A phenylalanine on one helix of the target, a DUF2383 domain-containing protein from Gammaproteobacteria, is the landmark of this site. Valines and a leucine lie near it, along with arginines, a lysine and several other polar side chains. The binder is a three-helix minibinder of 63 residues.

Target sequence: MSETACFLHDLIQISRDGTEFYEEAARTVSDKKLSRVFTDMAKAKTTLADNLLVELKPGTKPGAKSIDLVSDVVQTYAGIGRGFKAVNSAHITAMEQSETQIQGSLQKVVMDRDNSFVIRVLAKQYVHTAENLKAELRSRKRSLA

Starting binder: MNLKDAVLIKIKEGGGNLDDEFVEDVLEFIAEFNGDDDMDATDADREELKEWLKEKYEEFRAQ

Predicted complex (target, then binder):
């Protein structure tokens, strides 16, 4: 059993946590353009989590998790989660940084041929989508000034 | 539209013919969906994709 299956399990969990975070953000923020970006973030993460889960083999066991990535992402979401009523540029910066970390991990999935071809395709699709959404976050951050 | 839905549409348009030419069409579609970023698929990757497509087509037909 490769470490790849354990890493994918962590990525699924991170994606589901992100879905919940961005859905709540979308419901709470008053800025309609930000709400739309947060909705699209949640949709991208739901799609990734659901599609990866379907492609994992039955009976795959969690191994040693990447505690650093999971912990960093959870801490970021927790730190932002109470500020949705007044989202500011620091919140958007933290969201961008979290997405950069997640994208880096998914790029490792793309590059690792121990992953099935379909899993690598799914990871690459998310990286492409997330980069576009990150650019939208940056644009909205500039508008908050 | 997500990739799975789009691939199912292509399978229907091809009448369920999952030959090597169809696999190449799917690879081109995937690259287009990802901003023309090619997966650099190997022969083994192509065979894996072909088996995956067969599974999804059979799941669709069984509904």
């Amino acid at each position: 059993m490769s470490e790849t299956a354990c890493f994918l399990h962590d990525l699924i969990q991170i994606s589901r946590d992100g879905t919940e975070f961005y859905e709540e953000a979308a419901r709470t923020v008053s800025d309609k353009k930000l709400s739309r970006v947060f909705t699209d973030m949640a949709k991208a993460k739901t799609t990734l989590a659901d599609n990866l889960l379907v492609e994992l083999k039955p009976g795959t066991k969690p191994g040693a998790k990447s505690i650093d990535l999971v912990s960093d992402v959870v801490q970021t979401y927790a730190g932002i989660g109470r500020g949705f009523k007044a989202v500011n540029s620091a919140h958007i910066t933290a969201m961008e940084q979290s997405e950069t970390q997640i994208q880096g991990s998914l790029q490792k999935v793309v590059m690792d041929r121990d992953n099935s071809f379909v899993i690598r395709v799914l990871a690459k699709q998310y990286v492409h989508t997330a980069e576009n959404l990150k650019a939208e976050l940056r644009s909205r951050k500039r508008s908050l000034a | 539209m997500n990739l799975k839905d789009a691939v199912l549409i292509k399978i229907k348009e091809g009448g369920g013919n999952l030959d090597d030419e169809f696999v190449e069409d799917v690879l081109e579609f995937i690259a287009e969906f990802n901003g023309d970023d090619d997966m650099d698929a190997t022969d083994a990757d192509r065979e894996e994709l072909k088996e995956w497509l067969k599974e999804k087509y059979e799941e669709f037909r069984a509904q």

Every structure and binding outcome described here is computed, and none is measured.

At the start, the binder's Leu27, Met39, Ala41, Asp45, Glu48 and Leu49 surround that phenylalanine, target Phe117, while binder aspartates meet target Arg113, Arg120 and Lys124. Each variant edits the reference, meaning the best binder so far, and is compared with it. Edits carry forward only when a variant becomes the reference.

## Variant 1: G35A

G35A underperforms in silico. Like glycine, alanine in this loop only grazes target His128, but binder Asp37 loses its salt bridge to target Lys124, and binder Leu3 shifts from target Gln125 to Val121. Glycine may permit a loop shape that alanine disfavors.

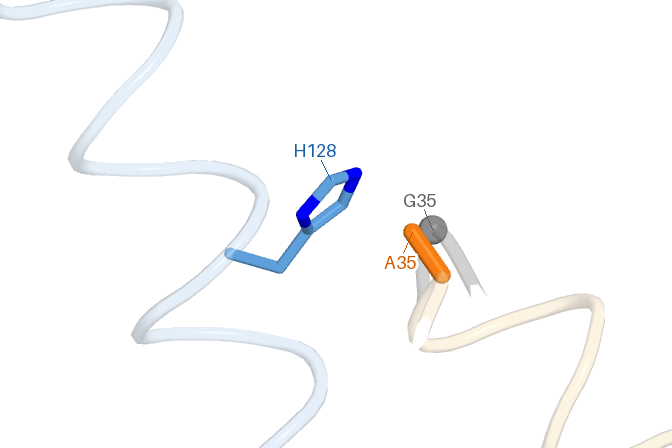
G35A beside target His128, with the old residue in gray, the new in orange and the target in blue. These views use one predicted model apiece and draw its polar contacts as dashes; the text goes by what most predictions agree on, which may be fewer bonds.

## Variant 2: G35N

G35N is inferior by the score. Asparagine finds no lasting partner, and binder Asp38 loses its backbone hydrogen bond to target Lys124. Both glycine replacements disturb a nearby residue's hold on that lysine, again suggesting an effect on loop shape.

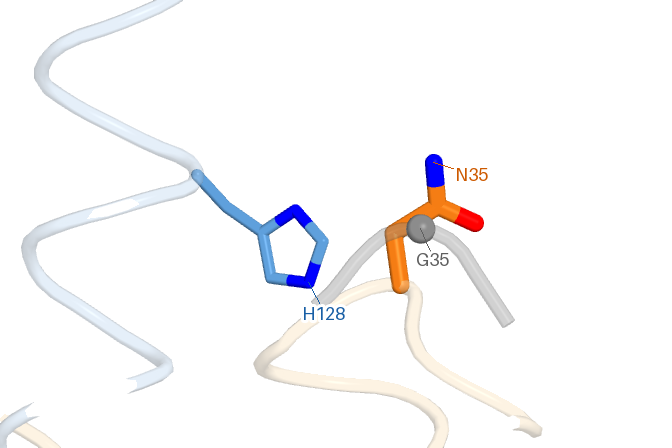
G35N, shown with target His128.

## Variant 3: D37N

D37N performs about as well as the reference and is not kept. Asparagine still rests against target Lys124 but cannot form the salt bridge. Binder Asn34 gains a hydrogen bond to the backbone of target Gln125, perhaps compensating, while binder Leu3 moves from target Gln125 to Leu122.

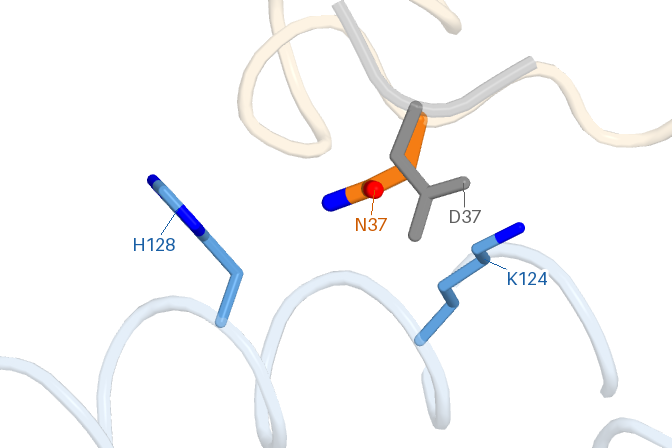
D37N with target Lys124 and His128.

## Variant 4: E28P, G35A, A41V

With E28P, G35A and A41V, the modelled interface deteriorates sharply. The binder cannot be placed reliably. Proline could disrupt helix 2, valine could crowd target Phe117 where alanine sat, and G35A is already unfavorable alone, so the blame cannot be apportioned.

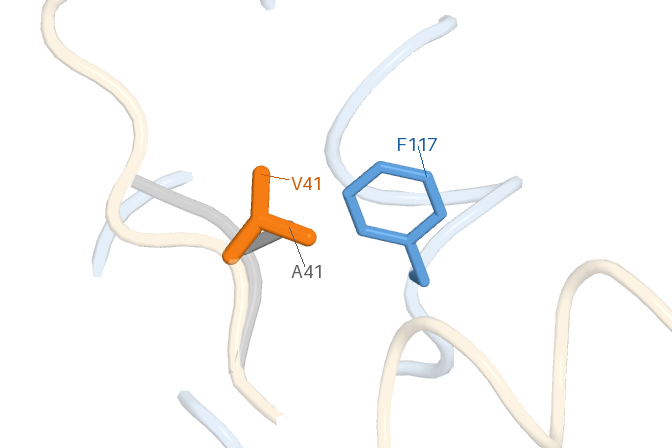
A41V beside target Phe117.

## Variant 5: D45E

D45E underperforms in silico. The aspartate, on helix 3, forms salt bridges with target Arg113 and Arg120 and touches Phe117; with glutamate, the binder's placement is uncertain. Since the charge is unchanged, the extra length is the likely problem.

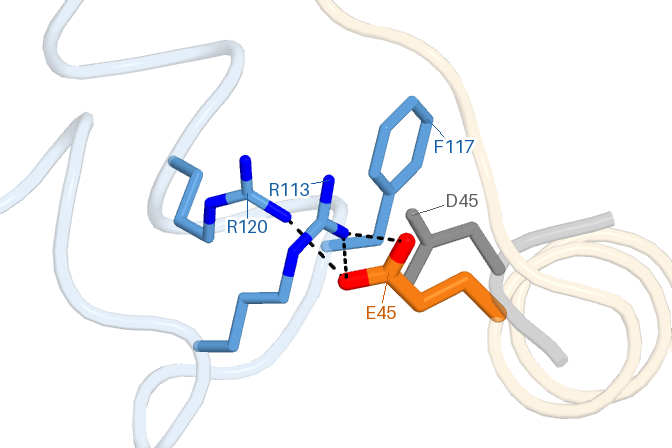
D45E with target Arg113, Phe117 and Arg120.

## Variant 6: N2D

N2D outperforms in silico and becomes the reference. Asparagine, just before helix 1, has no stable contact, whereas aspartate lies against target Thr47 and hydrogen-bonds to target Asn51. The side chains are similar in size, so the carboxylate's strength as a hydrogen-bond acceptor may explain the gain.

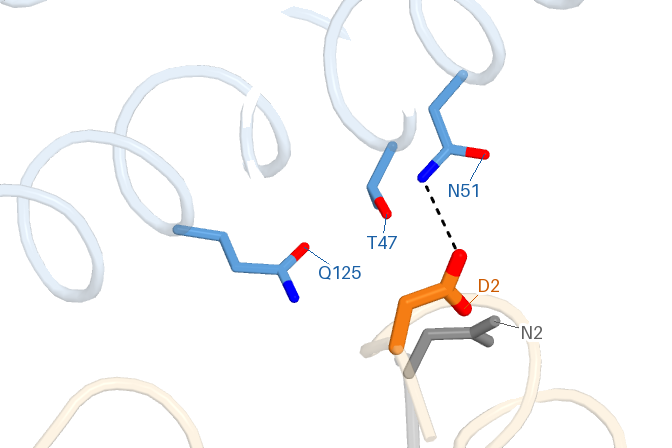
N2D with target Thr47, Asn51 and Gln125.

## Variant 7: W52R

By the score, W52R is inferior. Tryptophan on helix 3 hydrogen-bonds to target Glu55 and lies against both it and Val118. Arginine keeps the valine contact and forms a salt bridge with the glutamate. However, binder Lys4 loses target Asn51 and Glu55, and binder Asp2 loses its hydrogen bond. Arginine may be displacing an existing charge partner.

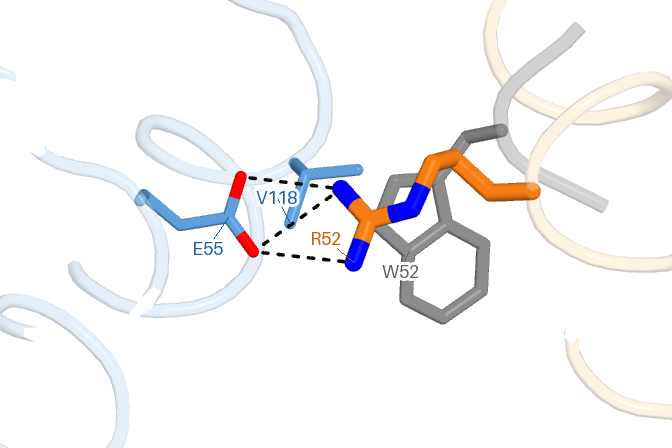
W52R with target Glu55 and Val118.

## Variant 8: L3N, L27A, D37E

Together, L3N, L27A and D37E underperform badly in silico. No dependable complex emerges. In the reference, Leu3 brushes target Val121 and Gln125, Leu27 touches target Phe117, and Asp37 pairs with target Lys124. Lost hydrophobic bulk and a longer acid could each contribute.

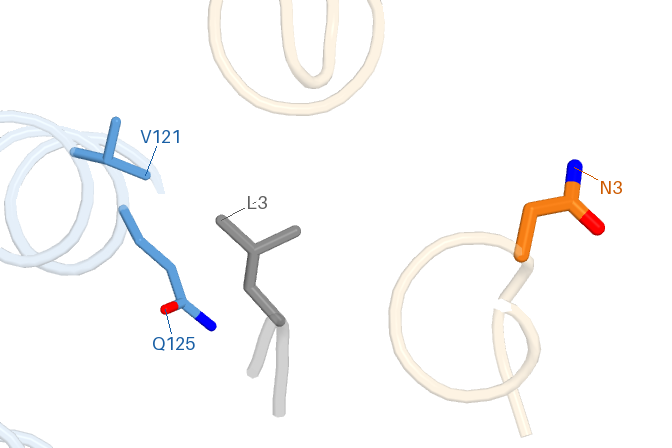
L3N with target Val121 and Gln125, the variant superimposed on the earlier design's pose.

## Variant 9: L8N, F29L, N34Q

The modelled interface improves with L8N, F29L and N34Q, and all three carry forward. Binder positions 8 and 29 have no persistent target contact before or after. On helix 2, glutamine retains asparagine's contact with target Gln125, adds Lys124 and hydrogen-bonds to the backbone of Val121. Binder Phe33 also gains a backbone hydrogen bond to target Gln125. Glutamine's longer reach is a plausible cause, though it is not tested alone.

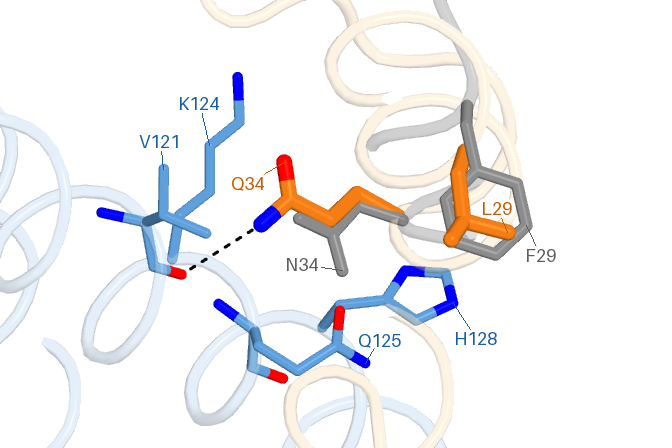
N34Q and F29L with target Val121, Lys124, Gln125 and His128.

## Variant 10: D36L

D36L is far inferior by the score. This loop aspartate has no regular partner on the target. Leucine settles against target Lys124, while binder Asp37 loses its packing and salt bridge there, and binder Phe33 loses its hydrogen bond. The new contact seems to come at the expense of better ones.

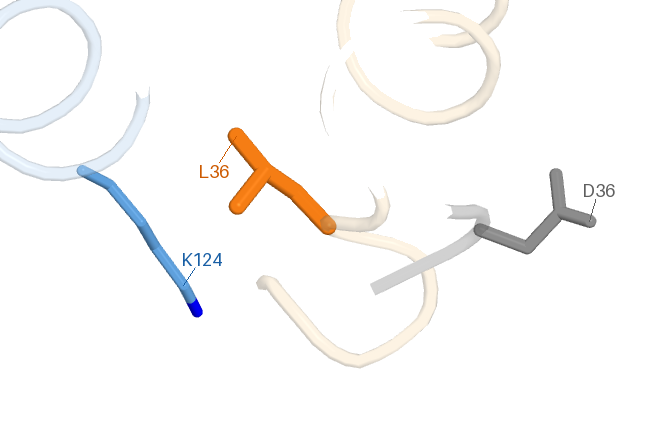
D36L with target Lys124, the old binder superimposed on the new pose.

## Variant 11: W52R

W52R, applied to the updated reference, comes out about level in silico and is not kept. Arginine again pairs with target Glu55 and touches Val118. Binder Asp40 and Glu48 gain hydrogen bonds involving backbone, and binder Asp2 leaves target Thr47. This time binder Lys4 keeps its contacts, which may explain the milder result.

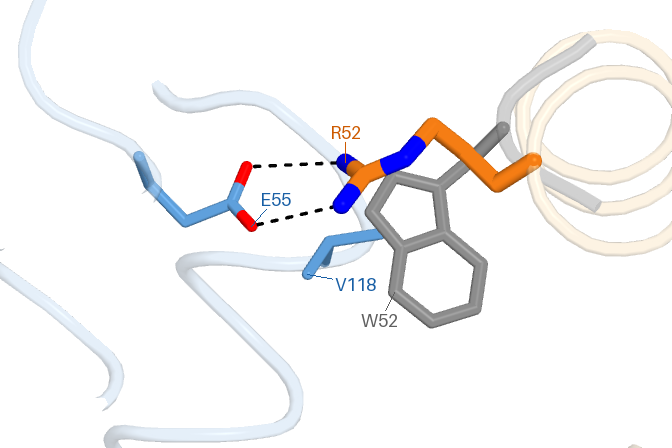
W52R beside target Glu55 and Val118.

## Variant 12: D38E, D40E, K56F

Under D38E, D40E and K56F, the modelled interface deteriorates greatly. Binder position 38 loses its backbone hydrogen bond to target Lys124, and Glu40 in the same loop only skims target Arg113 and Phe117. On helix 3, Phe56 gives up lysine's faint contact with target Val54 and Glu55, and Trp52 stops packing against that glutamate. Either region could be responsible.

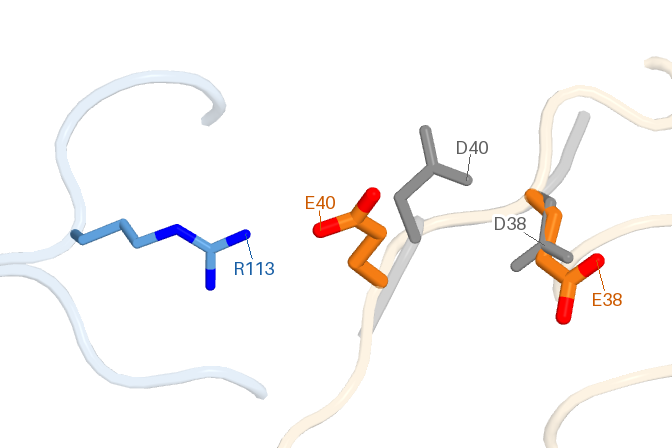
D38E and D40E with target Arg113.

## Variant 13: L49A

L49A underperforms by a wide margin in silico. Leucine on helix 3 presses against target Phe117; with alanine, no trustworthy placement is found. This single edit suggests that leucine's bulk is needed to enclose the ring, support the binder's fold, or both.

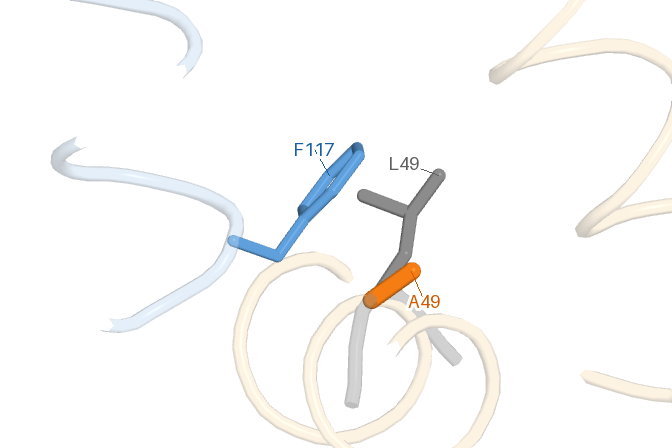
L49A beside target Phe117.

## Variant 14: L27M, M39E, L49I

The combination of L27M, M39E and L49I is much inferior by the score. Its binding geometry is unresolved. In the reference, both leucines touch target Phe117, and the loop methionine spans target Phe117, Arg120, Val121 and Lys124. A charge in that largely nonpolar spot could be costly, but the leucine replacements may also matter.

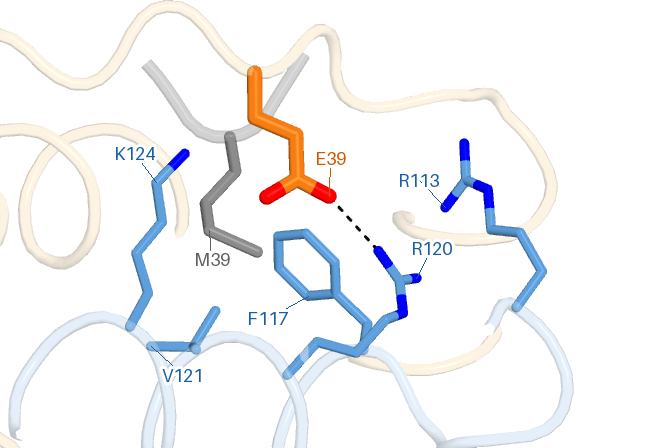
M39E with target Arg113, Phe117, Arg120, Val121 and Lys124.

## Variant 15: D37N, D38Q, D45Y

D37N, D38Q and D45Y together underperform severely in silico. The binder has no reliable position. The edits neutralize aspartates facing target Lys124, Arg113 and Arg120, probably eroding charge complementarity. D37N alone is tolerated in an earlier background, pointing toward the other edits or their combination.

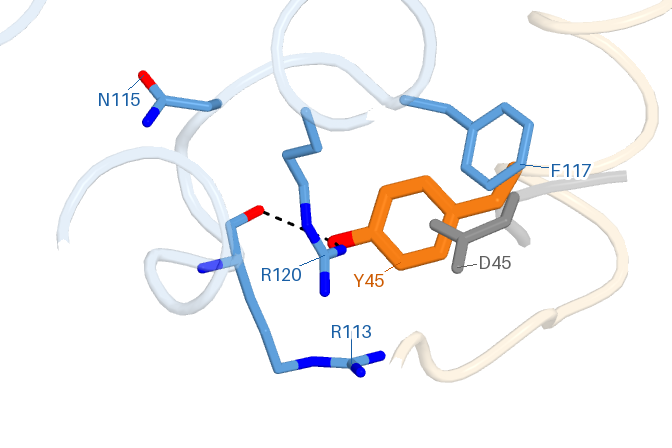
D45Y with target Arg113, Asn115, Phe117 and Arg120.

## Variant 16: D2S, K4M, Q34V

D2S, K4M and Q34V leave the score essentially unchanged, and the reference stays. Serine only grazes target Thr47, and valine lacks glutamine's hydrogen bond to target Val121. Binder Phe33 and Asp37 lose their hydrogen bond and salt bridge, respectively. Meanwhile, methionine reaches target Leu122, and binder Lys56 pairs with target Glu55. Gains and losses may cancel.

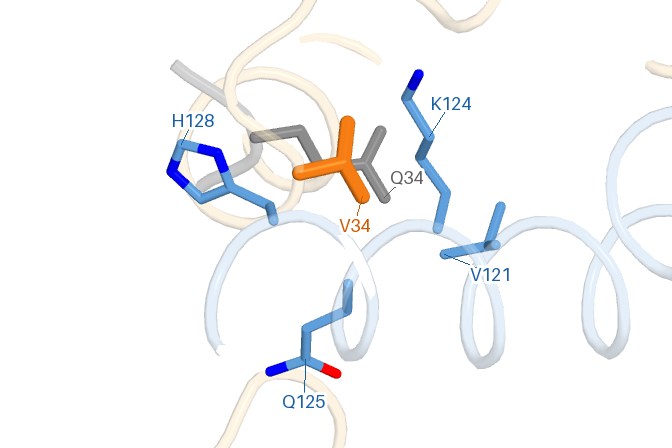
Q34V with target Val121, Lys124, Gln125 and His128.

## Variant 17: D37R, T42S, K56Q

The modelled interface deteriorates with D37R, T42S and K56Q. None of the new residues holds a target contact. Binder Thr42 and Lys56 have little to lose, but Asp37's bonds to target Lys124 vanish, as does Asp38's, and binder Glu48 stops packing against target Phe117. Repulsion between the new arginine and the target lysine is a reasonable suspect.

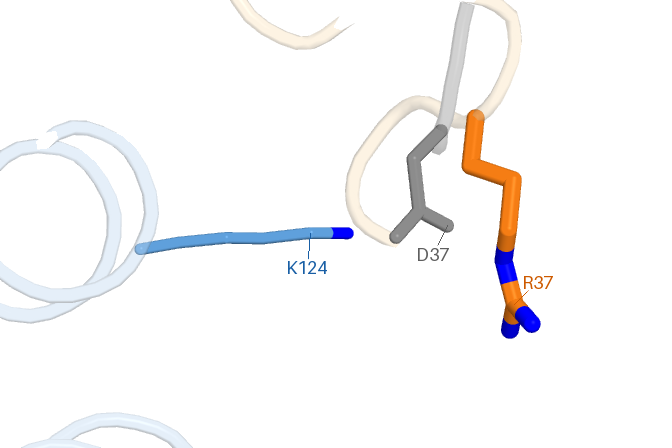
D37R beside target Lys124.

## Variant 18: K4M

K4M is superior by the score and becomes the reference. Lysine on helix 1 touches target Asn51 and pairs with target Glu55. Methionine keeps the former contact and adds target Leu122, while binder Lys56 takes over the salt bridge. The binder thus appears to gain hydrophobic packing without leaving the glutamate unpaired.

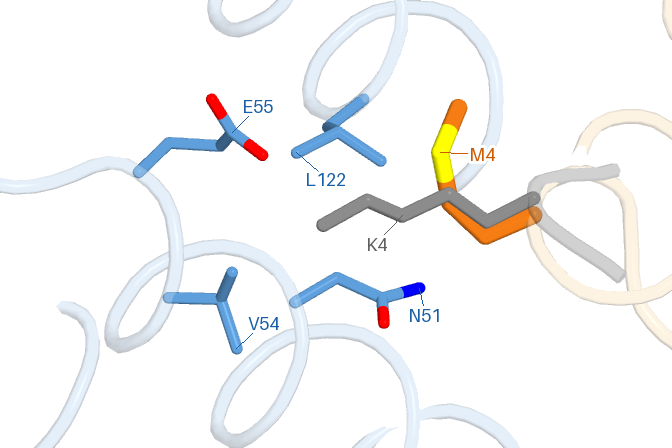
K4M with target Asn51, Val54, Glu55 and Leu122.

## Variant 19: D45Y

D45Y underperforms in silico. Tyrosine still touches target Phe117 but forfeits the salt bridge to Arg120. Binder Leu27, Ile30 and Asp38 lose their contacts with target Phe117, Val121 and Lys124, respectively, although binder Asp2, Met4 and Asp36 gain others. The bulky, neutral ring may shift how the binder sits.

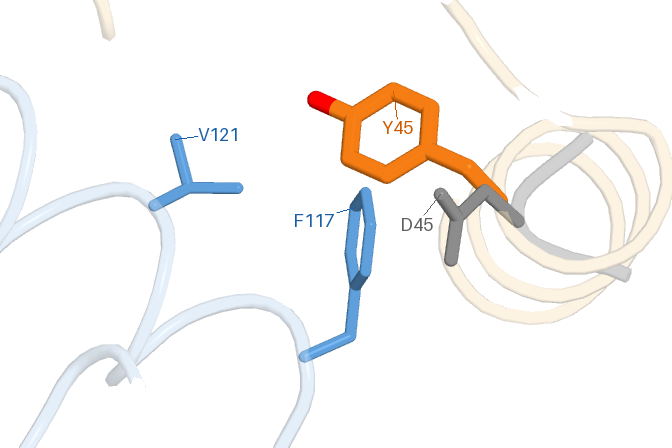
D45Y with target Phe117 and Val121, the old binder superimposed on the new pose.

## The resulting design

The best design is variant 18, carrying N2D, K4M, L8N, F29L and N34Q. It far outperforms the starting binder in silico, and its interface is predicted with confidence.

Final binder: MDLMDAVNIKIKEGGGNLDDEFVEDVLELIAEFQGDDDMDATDADREELKEWLKEKYEEFRAQ

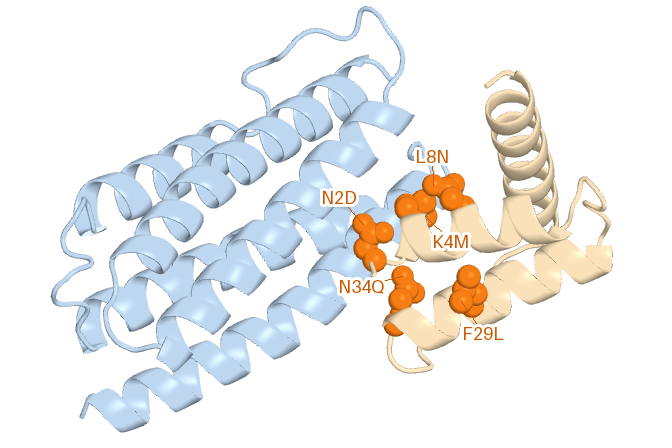
The final complex, with the target in pale blue, the binder in pale orange and side chains that differ from the start as orange spheres.

## What this target wants

The predictions favor a hydrophobic cradle for target Phe117 and Val121, built from binder Leu27, Ile30, Met39, Ala41 and Leu49, with the most direct evidence for Leu49. Beside it, they favor a short acid at binder position 45 for target Arg120, and a loop with Gly35 and aspartates at 36 to 38 near target Lys124, although asparagine is tolerated at 37.

At the edges, the models prefer aspartate at binder position 2 near target Thr47, and methionine at 4 against target Asn51 and Leu122. Glutamine at binder position 34, reaching the target backbone, belongs to a favorable combination. Binder Trp52 covers target Val118 and Glu55, where arginine offers no advantage, and binder Lys56 supplies the glutamate's charge partner.

The predictions argue against shrinking the cradle, lengthening or neutralizing binder Asp45, replacing Gly35 or putting leucine at 36. Less certainly, because these edits come in groups, they also discourage a charge at binder position 39, arginine at 37 and proline within helix 2.